# Nanobody recognition of an ATP-dependent zinc protease from Aureibaculum

Target protease sequence: MEIEKLKVIGSEEWCSFDELKIPAILARIDSGAKTSSIQAKKIKLFTKNNEDWVQFVVYPIQKNKSISVTCEAKFFDKRLIKNSFGTSEERIIIKTPITIGEDTFDIELSLANRSAMQFAMLLGRNAIAHRYVIHSGVKQVQNRLLRKVALAKYKS

Starting nanobody, numbered sequentially along the chain: QVQLQESGGGLVQAGGSLRLSCKASGITSSESVVTWYRQAPGKERELVALIKSSGGTLTVDSVKGRFTISRDNVQNTVYLEMNNLKPEDTAVYYCNAFDSETQKFYWGQGTQVTVSS

Backbone model:
Amino acid sequence: MEIEKLKVIGSEEWCSFDELKIPAILARIDSGAKTSSIQAKKIKLFTKNNEDWVQFVVYPIQKNKSISVTCEAKFFDKRLIKNSFGTSEERIIIKTPITIGEDTFDIELSLANRSAMQFAMLLGRNAIAHRYVIHSGVKQVQNRLLRKVALAKYKS
Amino acid sequence: QVQLQESGGGLVQAGGSLRLSCKASGITSSESVVTWYRQAPGKERELVALIKSSGGTLTVDSVKGRFTISRDNVQNTVYLEMNNLKPEDTAVYYCNAFDSETQKFYWGQGTQVTVSS
């Protein structure tokens, strides 16, 4: 893979998840994590048409508890994932397309149920590899949104 | 309160069979993903098999064809049928389940499986 052909992402990027009905979520780029994660509440496993699904709630806008999205996705996997303290946590994994700038591609996304997180979404190495070069000194290279514009995407 | 209790471990000769049981209380196993893990001395805990709400299963390659996971909804119990056991299957086997009410994964106490050559 030629590095010159890779797109640049900043330390933070606006993303969307059409299948989760999340039009805007600010992700921290986390090259220290292998698997991407999203902060998920009220995780519930259920069966639909003899397939396993997971329902969960996301608060996609930082410091705004009035905006929530109830998401559904197929159960993909379950893994022990090391947290930032080096201990392992069980996480349910979904696979869903993410959009960053002009690019849409499938990622594996772990459902984290952590309190007091600054970012609801962390983009890990598996989503970045062979697609992006990280420029840690800039933000929102692929899609610049003001917070009020991002909020407006949730108004119907 | 959620509790998981494993049983059925023991000492067995290579080529032998055991059936492990994970009895759940305080949780309905058919509304969860129930997973068997194992941990050999000096190694990290590793997934062996899981059963999903639908009854669909996943089994890791190293035990595929030898281990079968199943569920009895009436007894609220998940089983791991282990056939053609090998010395490398020696480990403590743990049951794990997700509870949607508490949003936590729970572990059983573990049951020792020892396979002699």

All structures here are computer models, and their effects on binding are calculated rather than measured.

## Trial 1: Positions 32 and 54

The nanobody receives S to T at position 32, in CDR1, and S to T at position 54, in CDR2. S32 only grazes target L45, while S54 hydrogen-bonds to target D52 through both its backbone and its hydroxyl.

The pair is disfavored by the calculation, and the starting design remains the current lead. T32 still grazes L45, and T54 keeps the bonds to D52 while packing against target E51 and D52. Nanobody V33 loses its packing on target K78, but the contacts neither clearly explain the result nor show which substitution is responsible.

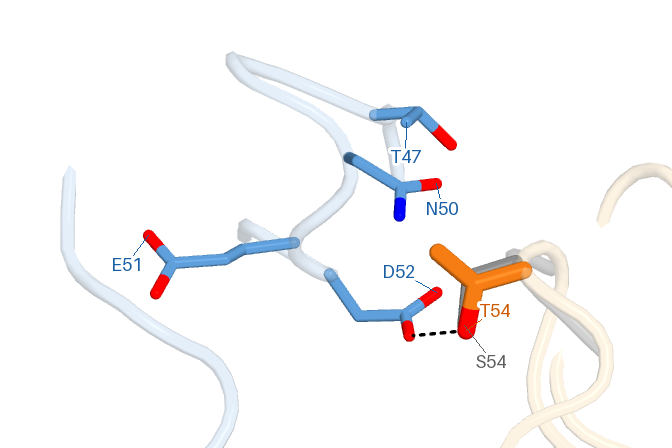
S to T at position 54 near target E51 and D52, with the old side chain gray, the new one orange and target residues blue. Here and below, any dashes link polar atoms that lie close in one sampled model; the discussion ignores those that don't recur across predictions.

## Trial 2: Positions 50 and 53

Both substitutions lie in CDR2: L to F at position 50 and S to D at position 53. L50 lightly brushes target K78, and the backbone of S53 hydrogen-bonds to target D52.

Together they are predicted to weaken binding greatly, and neither is kept. The model cannot place this variant reliably, so its contacts are unknown. A carboxylate near target D52 could be repelled, or the phenyl ring could crowd the interface.

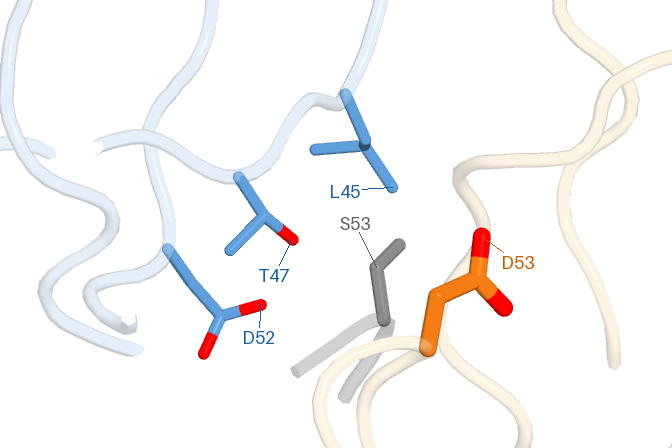
S to D at position 53, with the variant laid onto the earlier design's pose beside target L45, T47 and D52.

## Trial 3: Positions 29 and 56

This trial combines S to V at position 29, in CDR1, with G to K at position 56, in CDR2. Neither original residue has a lasting contact with the target.

The calculation favors the variant, which becomes the current lead. V29 stays out of contact, whereas K56 hydrogen-bonds to the backbone of N50 in a target loop. Lysine's long side chain plausibly reaches a carbonyl that glycine cannot, although a contribution from V29 cannot be excluded.

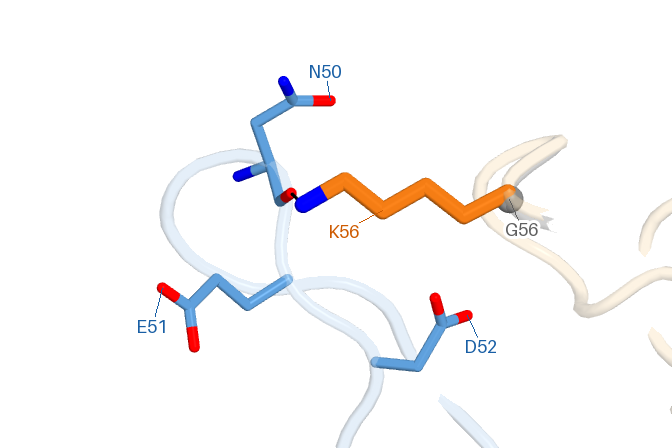
G to K at position 56, shown with target N50, E51 and D52.

## Trial 4: Position 53

The substitution is S to I at position 53, where serine's only contact is its backbone hydrogen bond to target D52.

Isoleucine is predicted to strengthen binding and joins V29 and K56 in the current lead. It preserves the backbone bond and packs against L45 and T47 of a target strand, while framework residue W107 gains contact with target L80. Residues two apart on a strand point the same way, so L45 and T47 likely offer a shared surface that a branched hydrocarbon covers better than serine does.

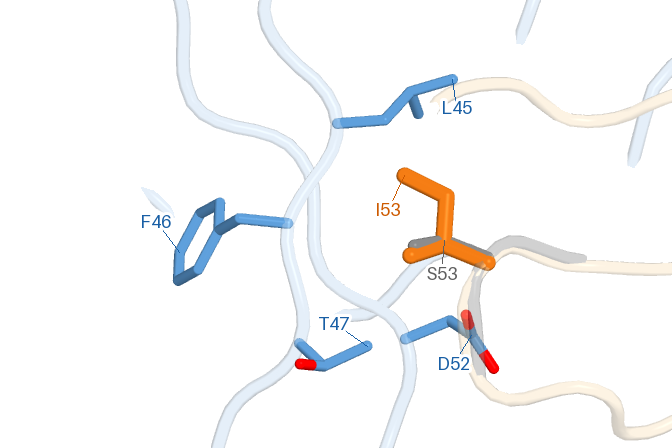
S to I at position 53, beside target L45, T47 and D52.

## Trial 5: Position 50

L to I at position 50 moves the branch point of a side chain that only skims target K78.

Predicted binding is essentially unchanged, so the current lead keeps leucine. I50 faintly touches target D77 and K78, and nanobody T35 stops packing on K78. The position seems too loosely engaged to distinguish these isomers.

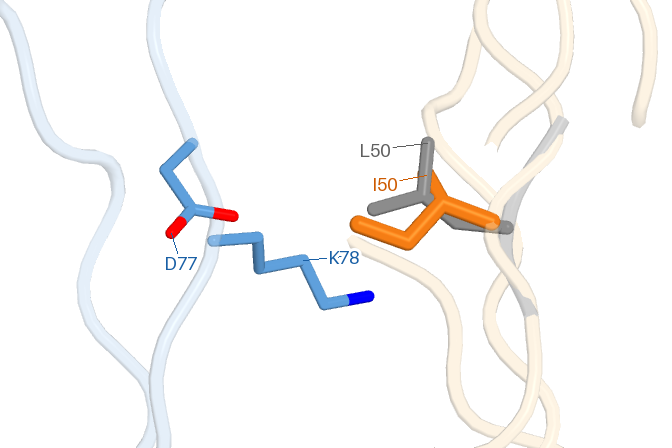
L to I at position 50, near target D77 and K78.

## Trial 6: Positions 54 and 104

S to T at position 54 is now paired with K to L at position 104, in CDR3. S54 hydrogen-bonds to target D52, and K104 has no persistent partner on the target.

The calculation rates the variant about level with the current lead, and neither substitution is adopted. T54 retains the bonds to D52 and packs against target T47, N50, E51 and D52, while L104 remains unengaged. Additional contact evidently need not bring a predicted gain.

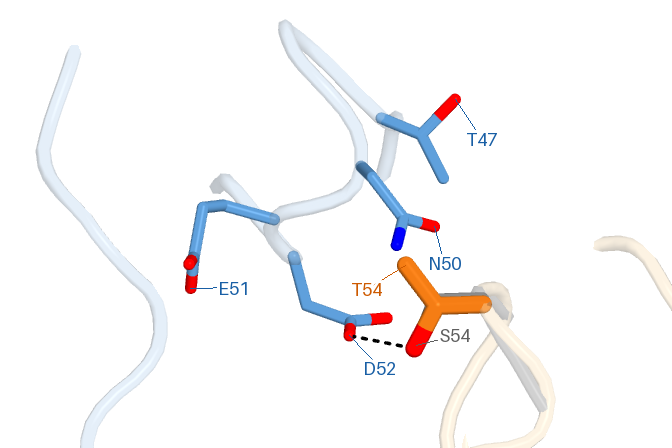
S to T at position 54, among target T47, N50, E51 and D52.

## Trial 7: Position 98

F to S at position 98 replaces a CDR3 ring that rests against I43 in a target loop.

This substitution is strongly disfavored by the calculation and is dropped. S98 hydrogen-bonds to target K78 but leaves I43. Nearby, nanobody N96 trades packing on target E90 for a hydrogen bond, S100 meets target L45, and F105 loses target I92. The new polar contacts probably cannot repay the lost nonpolar packing, since polar groups must give up bonds to water to form them.

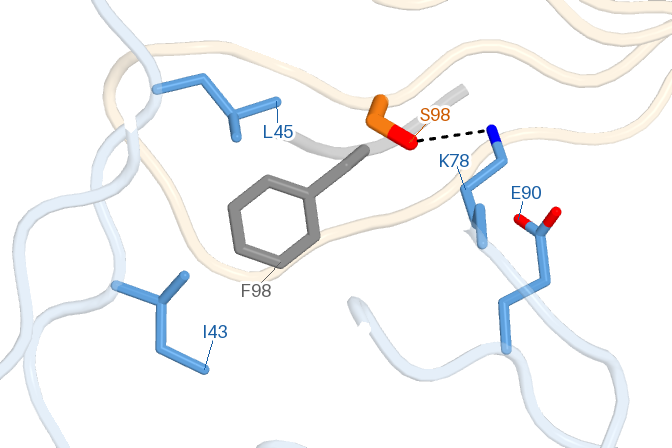
F to S at position 98, shown with target I43, L45, K78 and E90.

## Trial 8: Position 54

S to D at position 54 puts a carboxylate in place of the hydroxyl that bonds to target D52.

A large loss of affinity is predicted, and the current lead stands. The backbone bond survives, but the side-chain bond disappears and D54 lies close to the like charge of target D52. Nanobody K56 also loses its bond to target N50. The likely cause is that a hydrogen-bond donor has given way to a group that repels its partner.

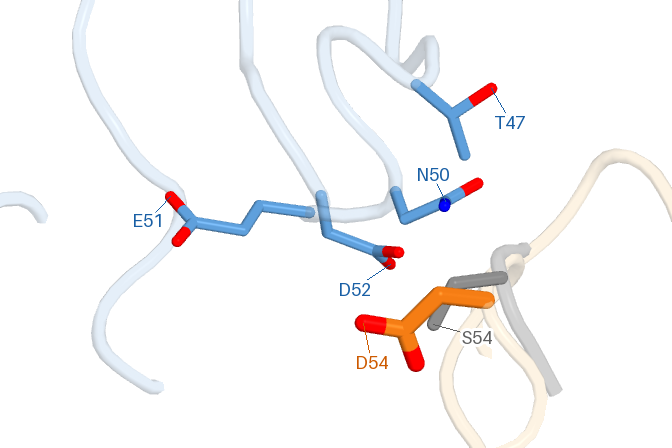
S to D at position 54, near target N50, E51 and D52.

## Trial 9: Position 98

With F to R at position 98, a long, charged side chain replaces the ring that packs on target I43.

Arginine is predicted to weaken binding sharply and is not retained. It still packs on I43 and adds a hydrogen bond to that residue's backbone, yet nanobody F105 again loses target I92. Since serine causes the same loss, F98 may both cover nonpolar surface and hold F105 in place. Merely reaching I43 appears insufficient.

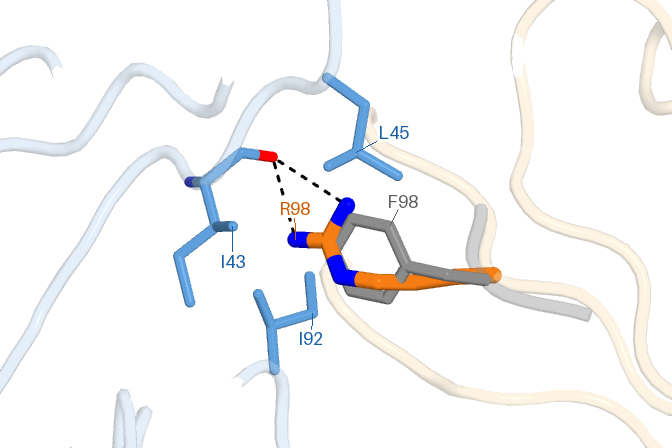
F to R at position 98, beside target I43, L45 and I92.

## Trial 10: Position 54

S to R at position 54 exchanges the hydroxyl bonded to target D52 for a large, positive group.

The calculation heavily disfavors it, so serine stays. R54 keeps the backbone bond to D52, but its side chain packs on target T47, N50 and E51 and bonds to the backbone of N50. Nanobody K56 loses its own bond there, and W107 loses target E90. Arginine seems to displace K56 while forming no salt bridge with D52. With both charges disfavored, the site probably calls for a compact hydroxyl.

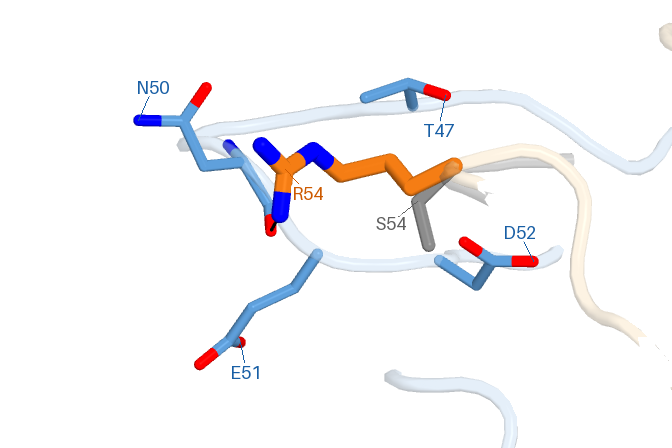
S to R at position 54, among target T47, N50, E51 and D52.

## Trial 11: Positions 33 and 54

V to I at position 33, in CDR1, accompanies S to T at position 54. V33 sits against target L45 and F75, and S54 bonds to target D52.

The calculation shows no clear preference, leaving the current lead as it is. I33 keeps valine's packing and adds a backbone hydrogen bond to target K78. T54 repeats its contacts from trial 6, while nanobody W107 loses target E90. Each replacement preserves the chemistry of the original, which may explain the tolerance.

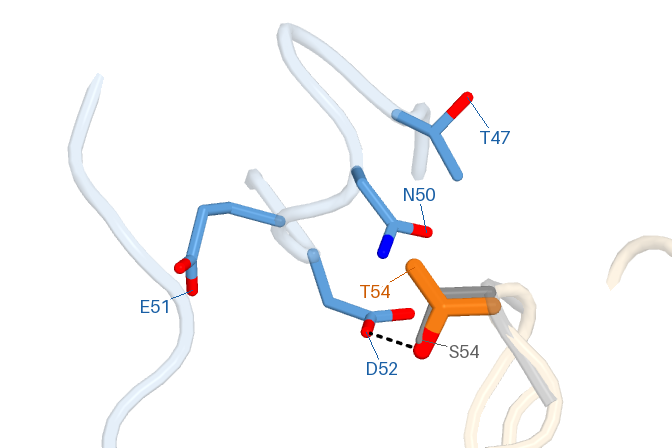
S to T at position 54, shown with target T47, N50, E51 and D52.

## Trial 12: Positions 50 and 53

L to I at position 50 is combined with I to N at position 53. L50 grazes target K78, while I53 covers target L45 and T47 and bonds through its backbone to D52.

Weaker binding is predicted, and the pair is set aside. I50 just brushes target D77. N53 keeps the backbone bond and hydrogen-bonds to T47, but the packing on L45 and T47 is gone. Because I50 alone is neutral in trial 5, asparagine is the likely cause, supporting a preference for nonpolar contact here.

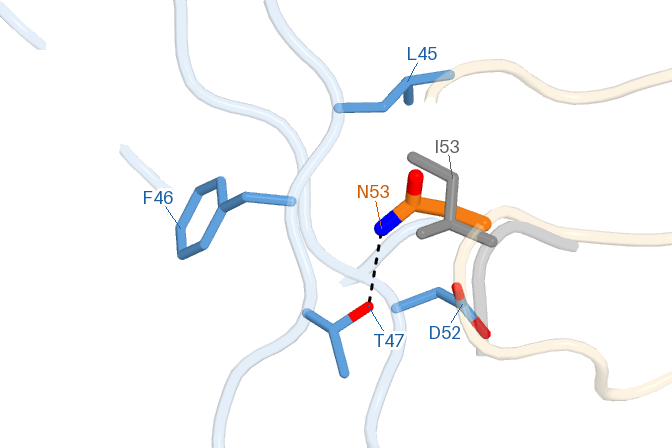
I to N at position 53, beside target L45, T47 and D52.

## Trial 13: Position 54

S to T at position 54 is made alone, adding a methyl group beside the hydroxyl that bonds to target D52.

The predicted effect is negligible, and the current lead retains serine. T54 maintains the D52 bonds and packs on target T47, N50, E51 and D52. The hydroxyl thus appears to matter more than the extra packing. This also casts suspicion on T32 in trial 1, though that trial uses an earlier background.

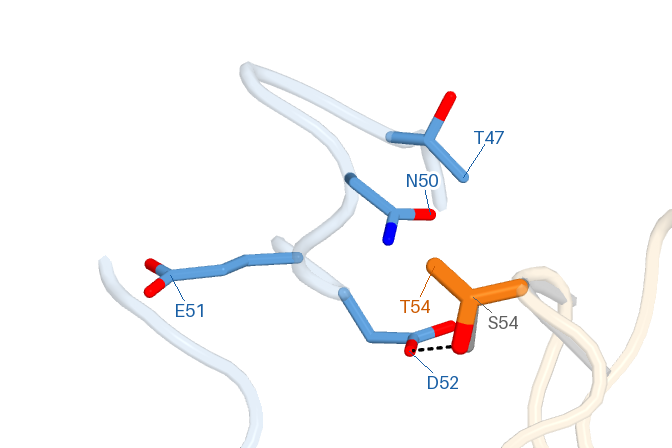
S to T at position 54, near target T47, N50, E51 and D52.

## Trial 14: Position 103

The substitution is Q to W at position 103, in CDR3. Q103 lies against target K42 and I43 and hydrogen-bonds to their backbone.

Tryptophan is disfavored by the calculation and is not carried forward. It packs on target K41 and K42 but gives up the hydrogen bonds and the I43 contact, while nanobody F98 gains target L45. Glutamine's amide can both donate and accept hydrogen bonds, which probably suits this loop backbone better than a bulky indole.

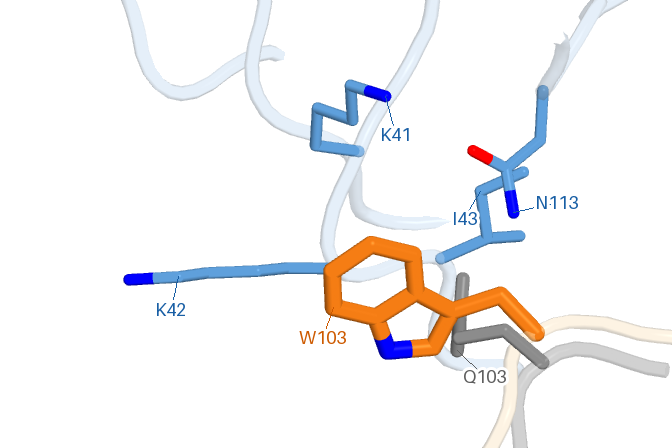
Q to W at position 103, beside target K41, K42 and I43.

## Trial 15: Positions 52 and 105

K to Y at position 52, in CDR2, comes with F to Y at position 105, in CDR3. Nanobody K52 packs on target D52 and F75, and F105 on target K78, E90 and I92.

The pair is predicted to weaken binding considerably, so the current lead is unchanged. Both tyrosines keep the earlier contacts, and Y105 also reaches target R91 and bonds to the backbone of I92. However, nanobody V33 loses target L45, and T35 no longer packs on target K78. Added bulk may shift the interface, or removing a positive charge near D52 may be costly; the trial cannot separate the substitutions.

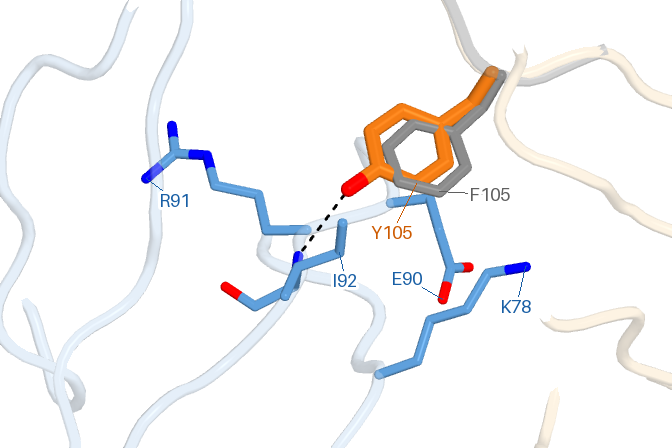
F to Y at position 105, shown with target K78, E90, R91 and I92.

## The resulting design

The best design by the calculation comes from trial 4 and carries V29, I53 and K56. It is predicted to bind more strongly than the starting nanobody, and its interface is modelled with moderate confidence.

Final sequence: QVQLQESGGGLVQAGGSLRLSCKASGITVSESVVTWYRQAPGKERELVALIKISGKTLTVDSVKGRFTISRDNVQNTVYLEMNNLKPEDTAVYYCNAFDSETQKFYWGQGTQVTVSS

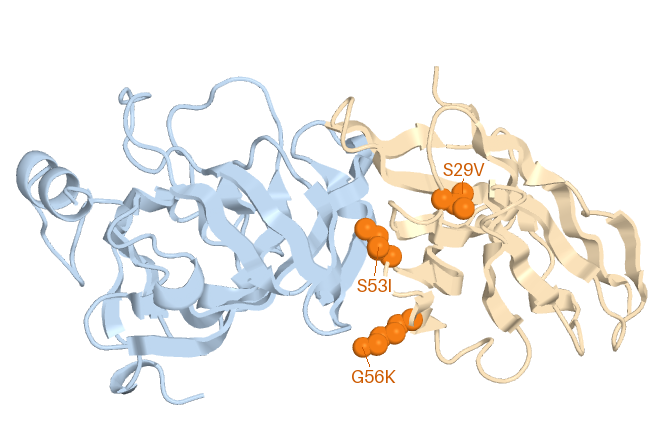
The whole final complex, with the target pale blue, the nanobody pale orange and side chains that differ from the start as orange spheres.

## What the target wants from a binder

In CDR2, the predictions favor a branched nonpolar residue at position 53 against target L45 and T47, and serine or threonine at 54 to bond with target D52. Lysine at 56 reaches the backbone of target N50, though it is favored only as a pair with V29. In CDR3, they favor phenylalanine at 98 on target I43 and glutamine at 103 along the backbone of target K42 and I43.

The rest of the modelled interface is less thoroughly tested. Nanobody V33 and K52 flank target F75, and F105 lies across target K78, E90 and I92. Nanobody T35 and N96 hydrogen-bond to target K78. From the framework, Y37 and W107 meet target L80 and E90, and E44 forms a salt bridge with target K82.

The predictions argue against either charge at 54, serine or arginine at 98, tryptophan at 103 and probably a polar residue at 53. The pairs F50 with D53 and Y52 with Y105 are also strongly disfavored. Overall, they favor covering the target's nonpolar patches while preserving existing hydrogen bonds, and they do not reward a new bond that comes at the expense of that packing.